The starting design is a 74-residue minibinder set against a bacterial phospholipid-binding protein of the PBP family.

Target: MNIKDLRITSPDIGADGRLGDRHALEQDNQPPTLRISGVPEGTAELAIVCHDPDAPVPWGFTHWTLYGVPADVTEIGPDADSRYRAGSNGFGKEGYGGPRPPEGHGPHRYYFWVYALSRAVDGTPSLRQFLDSYGDAIIEQNRVVGIYER

Starting binder: QNNFDIEVKQLEDDEYVLESKSGAILLAYFGDDYIAIYVIIPPSKEEIEEAKKIVRRLAGGKKKEIKIIEGVYV

Structure prediction before any mutation:
């Protein structure tokens, strides 16, 4: 079990685990604020990934890939995509692309992962390229789960 | 060349996103024996037919079964 000290939380994910409409793709499409603590020694940088593993596509749906986050950052705000290195999402865009479930189909889970990396990520790899090329660089990872429903 | 202004972006070795000028978004997955087109943001009938031509070209013209999968929630 690789559960150690690395933690990720969000003030935008309430006690009920829900994301508000401002974070949805067709509303304000604002990335939730992320708070990070317990970054392990030897971390060169952090990466952020938002992924829906329950989407009915072969590898789940990637909502966000974000690279180049300094290891000492404790809060990633709504301006994350302009401050750091935003990669592609499953909508074919760069940066955060929020939930887009149809009304009445129940809640979906959106996993906001933080990866503490022993080396910097070059460029903006896709999620699978990142995991393939940097799997050996992951010191620790953790996630917070947001639920969205309409 | 993308007819009907459909932009093609490769996400993974076996995955492409197709975005039309109208804002439709399709995710094309290239399996061994088939191509699955997942409808993320719905296209017109004309756009889906053009998307089929595009994915056949990406497959090198081989005749693979194309599956259209609607109701994809993300």
């Amino acid at each position: 079990m690789n559960i150690k000290d690395l933690r990720i939380t969000s003030p935008d994910i309430g006690a009920d685990g829900r994301l508000g409409d401002r974070h949805a793709l067709e509303q304000d499409n604002q990335p939730p604020t992320l708070r990070i603590s317990g970054v392990p020694e030897g971390t060169a940088e952090l990466a952020i990934v938002c992924h829906d593993p329950d989407a009915p596509v072969p590898w789940g749906f990637t909502h966000w890939t974000l690279y180049g986050v300094p290891a000492d950052v404790t809060e990633i705000g709504p301006d994350a995509d302009s401050r750091y290195r935003a990669g592609s999402n499953g909508f074919g865009k760069e940066g955060y692309g929020g939930p887009r479930p149809p009304e009445g189909h129940g809640p979906h889970r959106y996993y906001f992962w933080v990866y503490a990396l022993s080396r910097a990520v070059d460029g903006t790899p896709s999620l699978r390229q990142f995991l393939d090329s940097y799997g050996d660089a992951i010191i620790e990872q953790n996630r917070v789960v947001g639920i969205y429903e309409r | 060349q993308n007819n009907f202004d459909i932009e093609v972006k490769q996400l993974e070795d076996d995955e492409y996103v197709l975005e039309s000028k109208s804002g439709a978004i399709l995710l094309a997955y290239f399996g061994d024996d088939y191509i699955a087109i997942y409808v993320i943001i719905p296209p017109s009938k004309e756009e889906i037919e053009e998307a089929k031509k595009i994915v056949r070209r990406l497959a090198g013209g081989k005749k693979k079964e194309i599956k259209i999968i609607e109701g994809v929630y993300v």

The binder lays its strands across the target's loops. Binder Tyr29 and Tyr38 lie against target Pro58, while binder Ile40 and the C-terminal Val74 meet target Phe61 and Phe91. Beside them, binder Tyr73 reaches target Pro102, His105 and His108. On another side, binder Glu12, Asp14 and Glu15 form salt bridges with target Arg128. Every structure and outcome here is computed, and none is measured. All substitutions are in the binder, and each variant is built from, and compared with, the best design so far.

Would trading the starting design for a variant with Ile40→Val and Tyr73→Phe improve our hit? No, it is a predicted setback. Val40 keeps target Phe91 but no longer reaches Phe61. Phe73 lies among the target's prolines and His108 but, lacking a hydroxyl, gives up the hydrogen bond to His105. Either loss could be responsible.

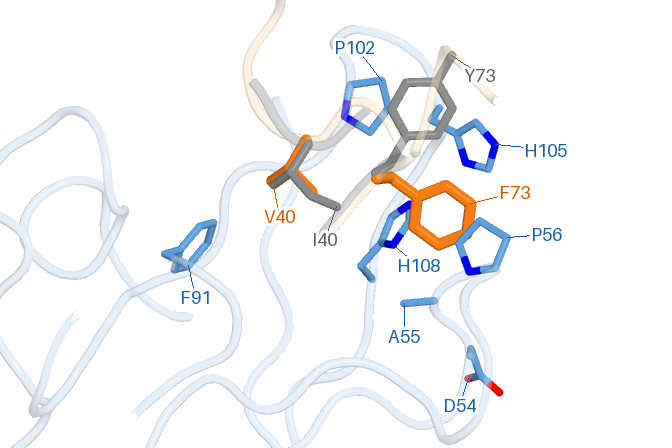
Tyr73→Phe and Ile40→Val near target Phe91, Pro102, His105 and His108, with old side chains gray, new ones orange and target residues blue. Here and below, any dashes link polar atoms that lie close in one sampled model; the text counts only contacts that most of the models share.

With Glu12→Asp and Tyr73→Thr, would the binder hold the target more firmly? Yes, more firmly in the prediction, and both substitutions are kept. Asp12 preserves the hydrogen bond to target Ser126 and the salt bridge to Arg128, though not the bond to that arginine's backbone. The small Thr73 still touches target Pro102 and hydrogen-bonds to His108 in place of His105. Binder Lys9 also gains a salt bridge to target Glu94. Neither substitution can be credited alone.

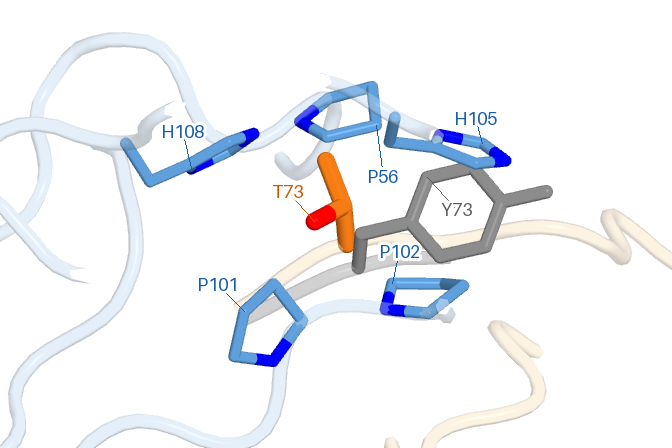
Tyr73→Thr beside target Pro102, His105 and His108.

Do Tyr38→Glu, Ile40→Val and Val74→Asn together tend to improve or spoil binding? They are predicted to spoil it badly. The binder can no longer be placed reliably, so its new contacts are unknown. The original residues cover target Val57, Pro58, Phe61 and Phe91, and bringing charged or polar groups to this greasy surface is probably costly.

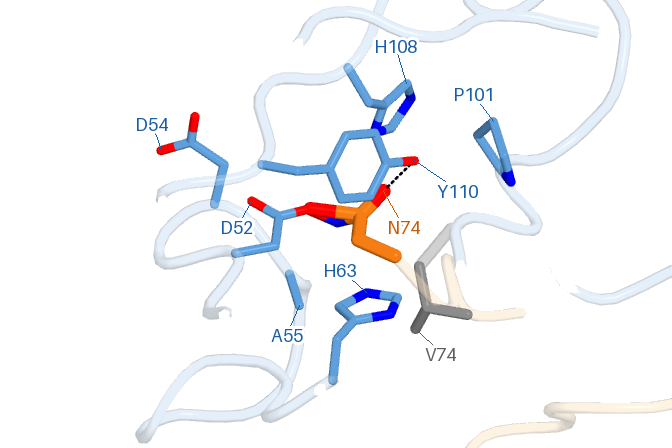
Val74→Asn with target Asp52, His63, His108 and Tyr110.

Would switching to Tyr38→Lys alone give a better binder? No, the prediction is a setback. The tyrosine rests against target Val57 and Pro58, whereas the lysine leaves them for Trp59. Neighbors shift too: binder Val72 loses target Pro56, and binder Thr73 loses its bond to target His108. Aromatic rings stack well against proline, which may be why a flexible, charged chain is a poor replacement.

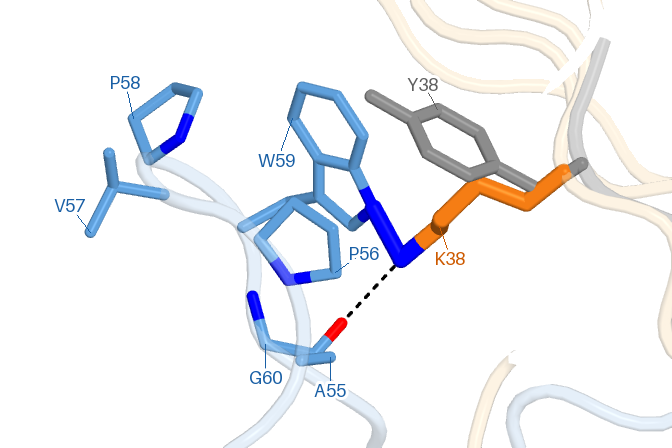
Tyr38→Lys beside target Val57, Pro58 and Trp59.

Would Asp14→Ser with Glu15→His tighten the binder's hold? No, it is expected to hold less firmly. Both salt bridges to target Arg128 disappear. Ser14 offers the arginine a neutral hydrogen bond, and His15 turns to the backbone of target Pro58. Binder Asp12 also loses its bond to target Ser126. Less negative charge around the arginine is a plausible cause, though the two positions cannot be separated here.

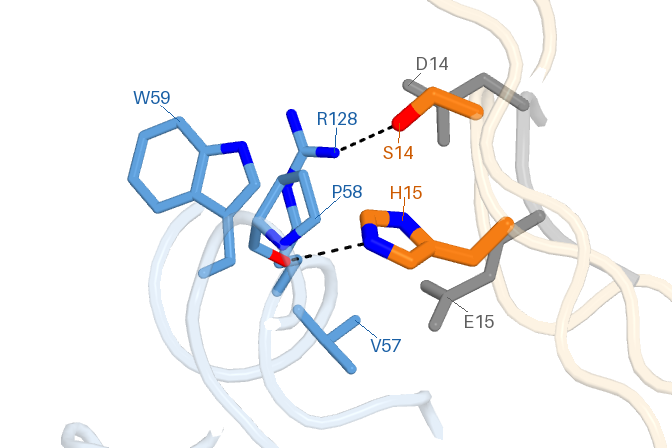
Glu15→His and Asp14→Ser with target Pro58, Trp59 and Arg128.

Does combining Leu11→Gln, Tyr38→Met and Val72→Phe help or harm binding? It does great harm in the model, which finds no dependable binding position. The original side chains touch target Gly90, the Val57–Pro58 pair and Pro56, respectively. Losing the ring at 38 is a reasonable suspect given the lysine result, but the polar glutamine or bulky phenylalanine could matter as much.

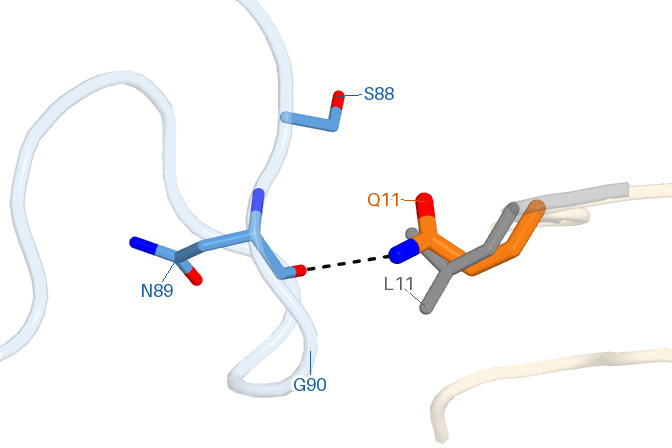
Leu11→Gln beside target Ser88, Asn89 and Gly90.

Would adopting Gly31→Phe and Gly71→Asn improve on the best design so far? Yes, it is a predicted improvement, and both are carried forward. Gly31 makes no lasting contact, but Phe31 brings another ring to target Pro58. Gly71 only grazes target His105, and Asn71 finds no steady partner. Binder Val74 trades side-chain contact with target Arg100 for His63. The added cover over the proline is the likelier explanation, although it is not tested alone.

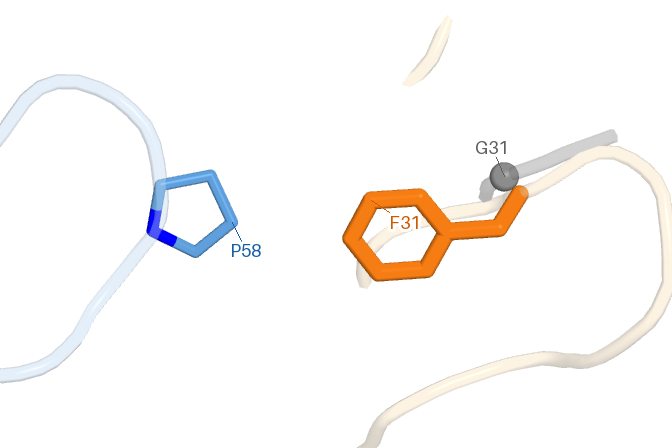
Gly31→Phe beside target Pro58.

If Phe31→Gly and Thr73→Tyr restore those starting residues, is the grip firmer? No, the modelled grip is weaker. Tyr73 spreads over target Pro101, Pro102 and His105 and hydrogen-bonds to the backbones of Gly106, His108 and Tyr148. Meanwhile, position 31 lets go of target Pro58, and binder Tyr29 loses target Trp59. The tyrosine's extensive contacts apparently do not make up for what is lost.

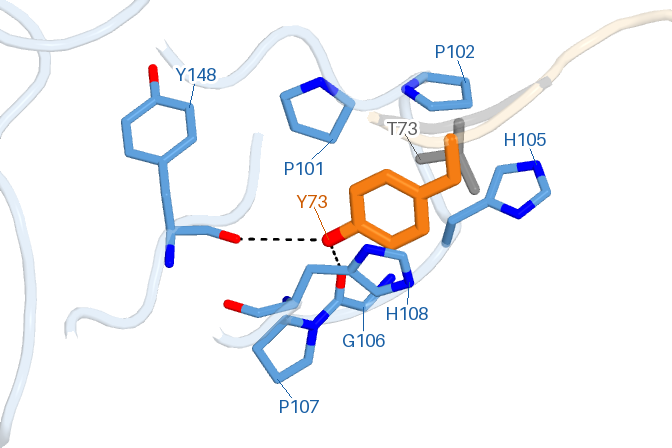
Thr73→Tyr among target Pro101, Pro102, His105, Gly106, His108 and Tyr148.

Do Glu15→Gln and Thr73→Tyr tend to improve or spoil binding? They seem to do neither in the prediction, and neither is kept. Gln15 replaces the salt bridge to target Arg128 with a hydrogen bond. Tyr73 this time touches only target Pro101 and Pro102. Unless the effects cancel, the charge at 15 is dispensable and either residue serves at 73, which points to losing Phe31 as the previous variant's problem.

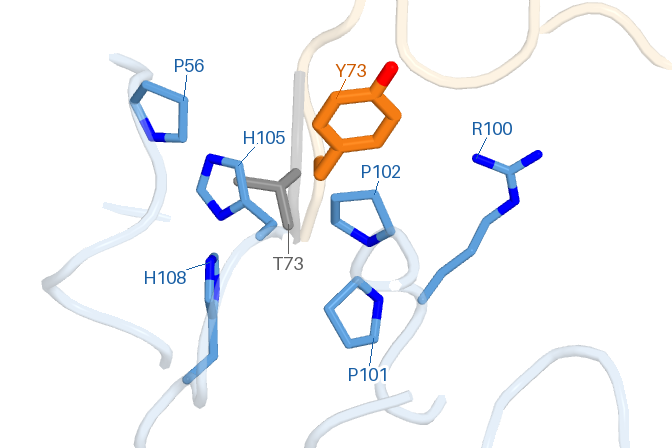
Thr73→Tyr near target Pro101, Pro102 and His108.

Would a swap to the variant with Glu15→Lys and Pro42→Leu be an upgrade? No, it is a computed step back. Lys15 loses the salt bridge to target Arg128 and finds no replacement, while Leu42 loses the proline's faint touch on target Arg100. Since a neutral residue seems tolerable at 15, repulsion between lysine and arginine may be the trouble. Removing a rigid proline could also unsettle the binder's loop.

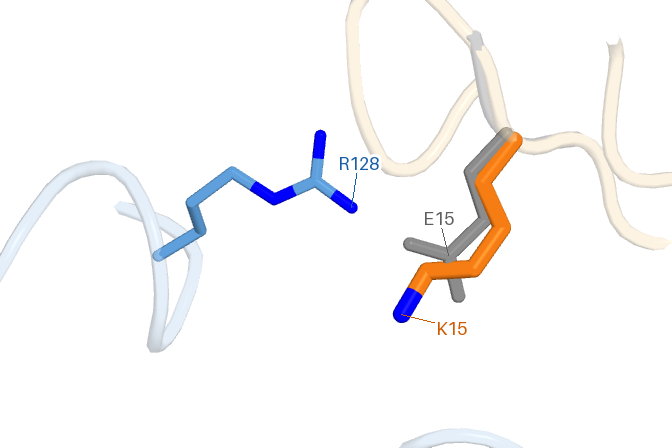
Glu15→Lys near target Arg128.

Would the binder hold on more firmly with Val72→Ile and Val74→Gln? No, its predicted hold is far weaker. Ile72 still meets target Pro56. Gln74 stays against target Phe61, His63 and Phe91 and keeps the backbone bonds to Arg100 and Tyr110, so the contacts do not explain the drop. One possibility is the cost of burying a polar amide among aromatic rings, which would also fit the earlier asparagine variant.

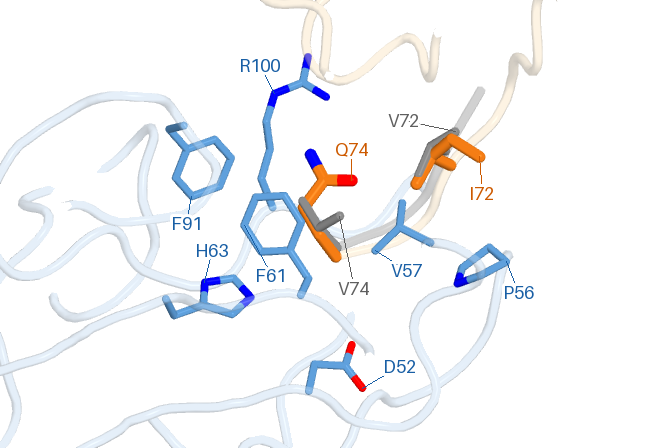
Val74→Gln and Val72→Ile with target Pro56, Phe61, His63, Phe91 and Arg100.

Is binding helped or hurt by Ile40→Val together with Val74→Phe? It is predicted to be hurt. Phe74 reaches further, to target Ala55, Pro56 and Val57, but Val40 loses target Phe91. Binder Ile25, Ile41 and Val72 also lose their contacts with target Phe91, Arg100 and Pro56, respectively. The large ring may push its neighbors away, or the shorter residue at 40 may leave a gap.

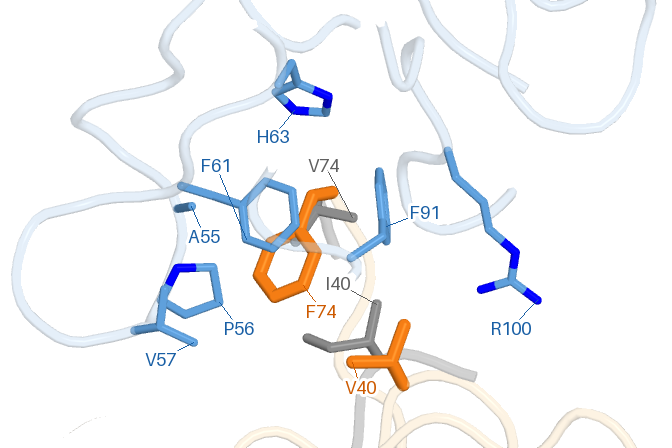
Val74→Phe and Ile40→Val with target Pro56, Val57, Phe61 and Phe91.

Would taking on Ile6→Glu, Glu15→Val and Ile68→Val improve our hit? Yes, the model shows an improvement, and all three stay. Positions 6 and 68 have no stable contact with the target before or after. Val15 gives up the salt bridge and only brushes target Arg128. These contacts do not account for the gain, but they do suggest that position 15 needs no acid. Valine's preference for strands might help there.

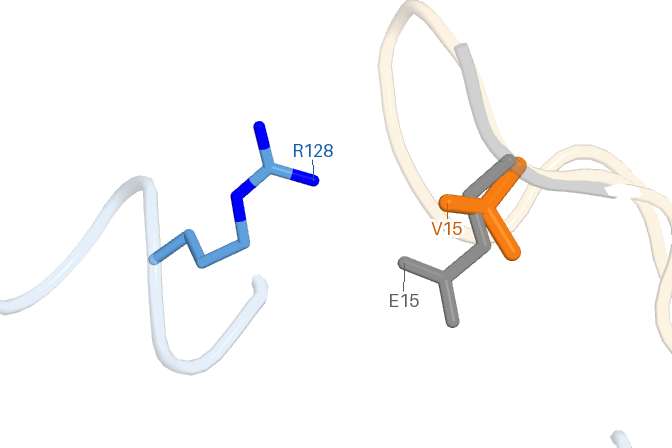
Glu15→Val near target Arg128.

With Asn3→Leu and Asp14→Asn, is the target held more tightly? No, less tightly by the prediction. Position 3 stays clear of the target with either residue. Asn14 has nearly the shape of aspartate but no charge, and its link to target Arg128 drops from a salt bridge to a hydrogen bond. As with the serine variant, this suggests that charge matters at 14.

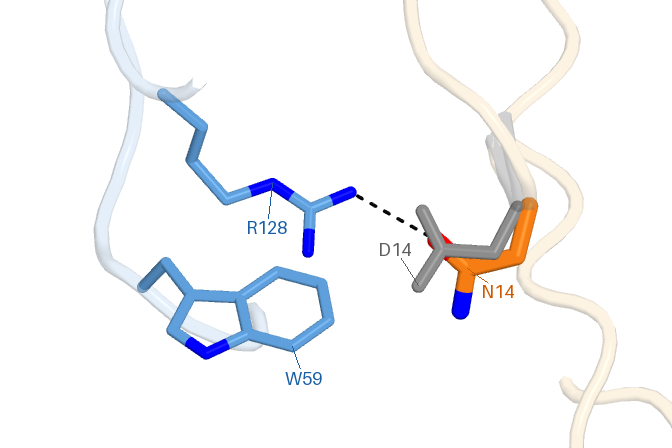
Asp14→Asn beside target Trp59 and Arg128.

Do Leu11→Ala, Phe31→Leu and Ile41→Lys tend to strengthen or weaken binding? They seem to do neither in the model, and they are not adopted. Ala11 still touches target Gly90, Leu31 almost loses target Pro58, and Lys41 keeps target Arg100 while adding a salt bridge to target Glu26. Binder Asp13 gains a hydrogen bond to target Gln129, but binder Lys9 loses its polar links to target Ser88, Gly92 and Glu94. Gains and losses may simply balance.

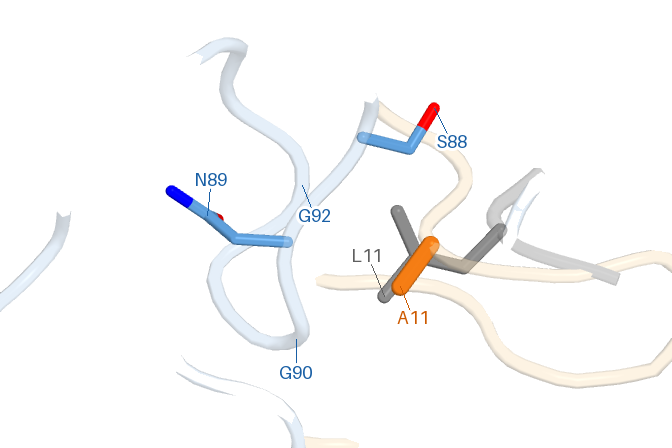
Leu11→Ala beside target Ser88, Asn89, Gly90 and Gly92.

Would replacing the best design so far with its Ile69→Val variant be an advance? Yes, it is a predicted improvement, and Val69 is kept. This strand position has no persistent contact with the target in either form, so the interface offers no explanation. Removing a single carbon may subtly change the binder's own packing.

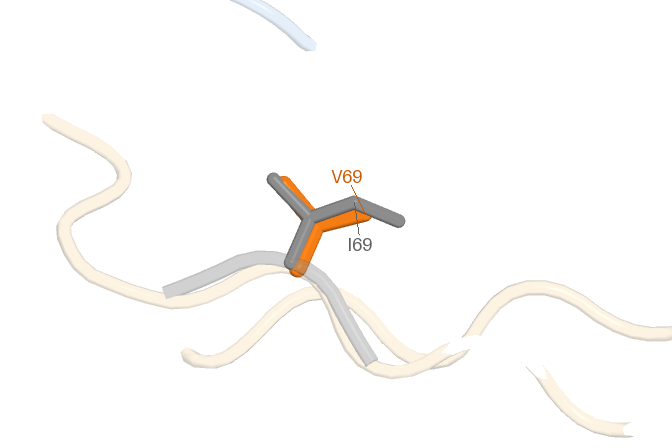
Ile69→Val, with no target residue close enough to be drawn.

Would Asp12→Val and Asp14→Glu give a firmer hold? No, the modelled hold is much looser. Val12 leans against target Arg128 but can form neither the salt bridge to it nor the hydrogen bond to target Ser126. Glu14 keeps its salt bridge, while binder Leu11 slips off target Gly90. Losing the acid at 12 looks the likelier cause, though the longer side chain at 14 may contribute.

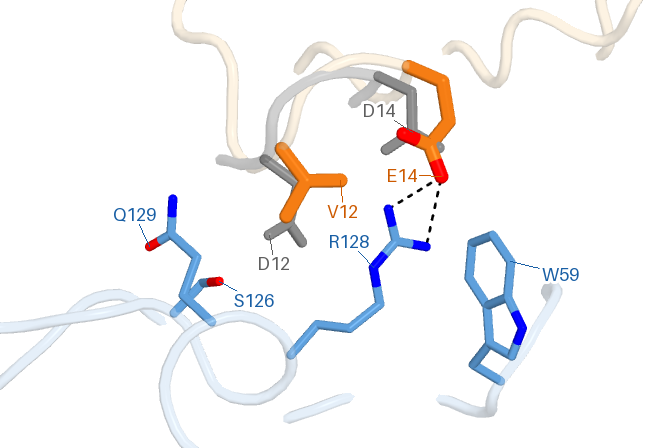
Asp12→Val and Asp14→Glu with target Ser126, Arg128 and Gln129.

Do Asp14→Tyr and Asn71→Tyr tend to improve or spoil binding? They are expected to spoil it severely. Tyr14 abandons target Arg128 and settles nowhere else on the target, and Tyr71 merely skims target His105, as the asparagine does. The lost salt bridge fits the other neutral replacements at 14, although added bulk at either position could deepen the damage.

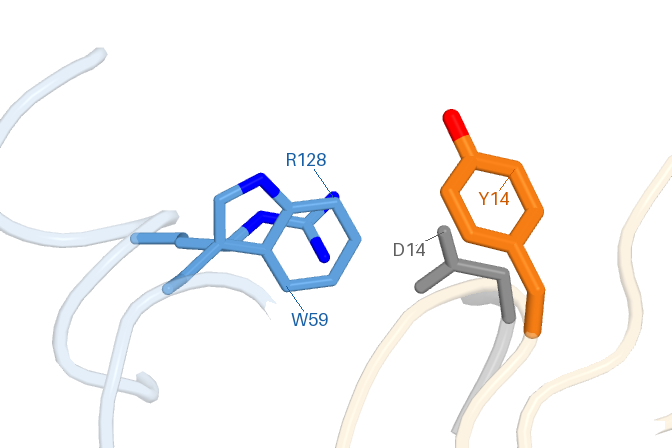
Asp14→Tyr near target Trp59 and Arg128.

The best design overall carries Ile6→Glu, Glu12→Asp, Glu15→Val, Gly31→Phe, Ile68→Val, Ile69→Val, Gly71→Asn and Tyr73→Thr. Its interface is modelled with confidence, and it is predicted to bind far better than the starting design.

Final binder: QNNFDEEVKQLDDDVYVLESKSGAILLAYFFDDYIAIYVIIPPSKEEIEEAKKIVRRLAGGKKKEIKVVENVTV

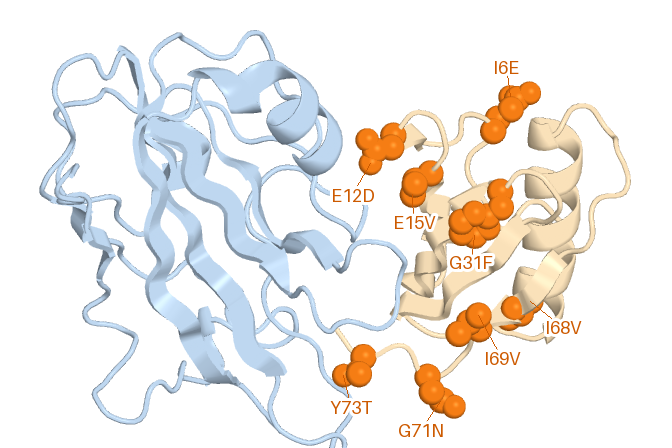
The whole final complex, with the target pale blue, the binder pale orange and the side chains that differ from the start as orange spheres.

The predictions favor a binder that covers the target's hydrophobic loops and offers negative charge to its Arg128. Around target Val57, Pro58 and Trp59, they favor aromatic rings at binder positions 29, 31 and 38, with the clearest evidence for Tyr38. Against target Phe61 and Phe91, they favor the branched, nonpolar Ile40 and Val74, whose backbones also bond to target Arg100. Position 73 needs no large ring, since threonine serves beside target Pro102 and His108.

At target Arg128, the favored arrangement is aspartate at binder positions 12 and 14, with the former also bonding to target Ser126. Position 15 can be neutral. Binder Lys9 and Glu19 supply further salt bridges, to target Glu94 and Lys93, though neither is varied here.

The predictions argue against removing the acid at 12 or 14, putting lysine at 15 or a charged residue at 38, shortening Ile40, and making position 74 polar or bulky. Most of these warnings come from combined substitutions, so they are inferences about the individual positions.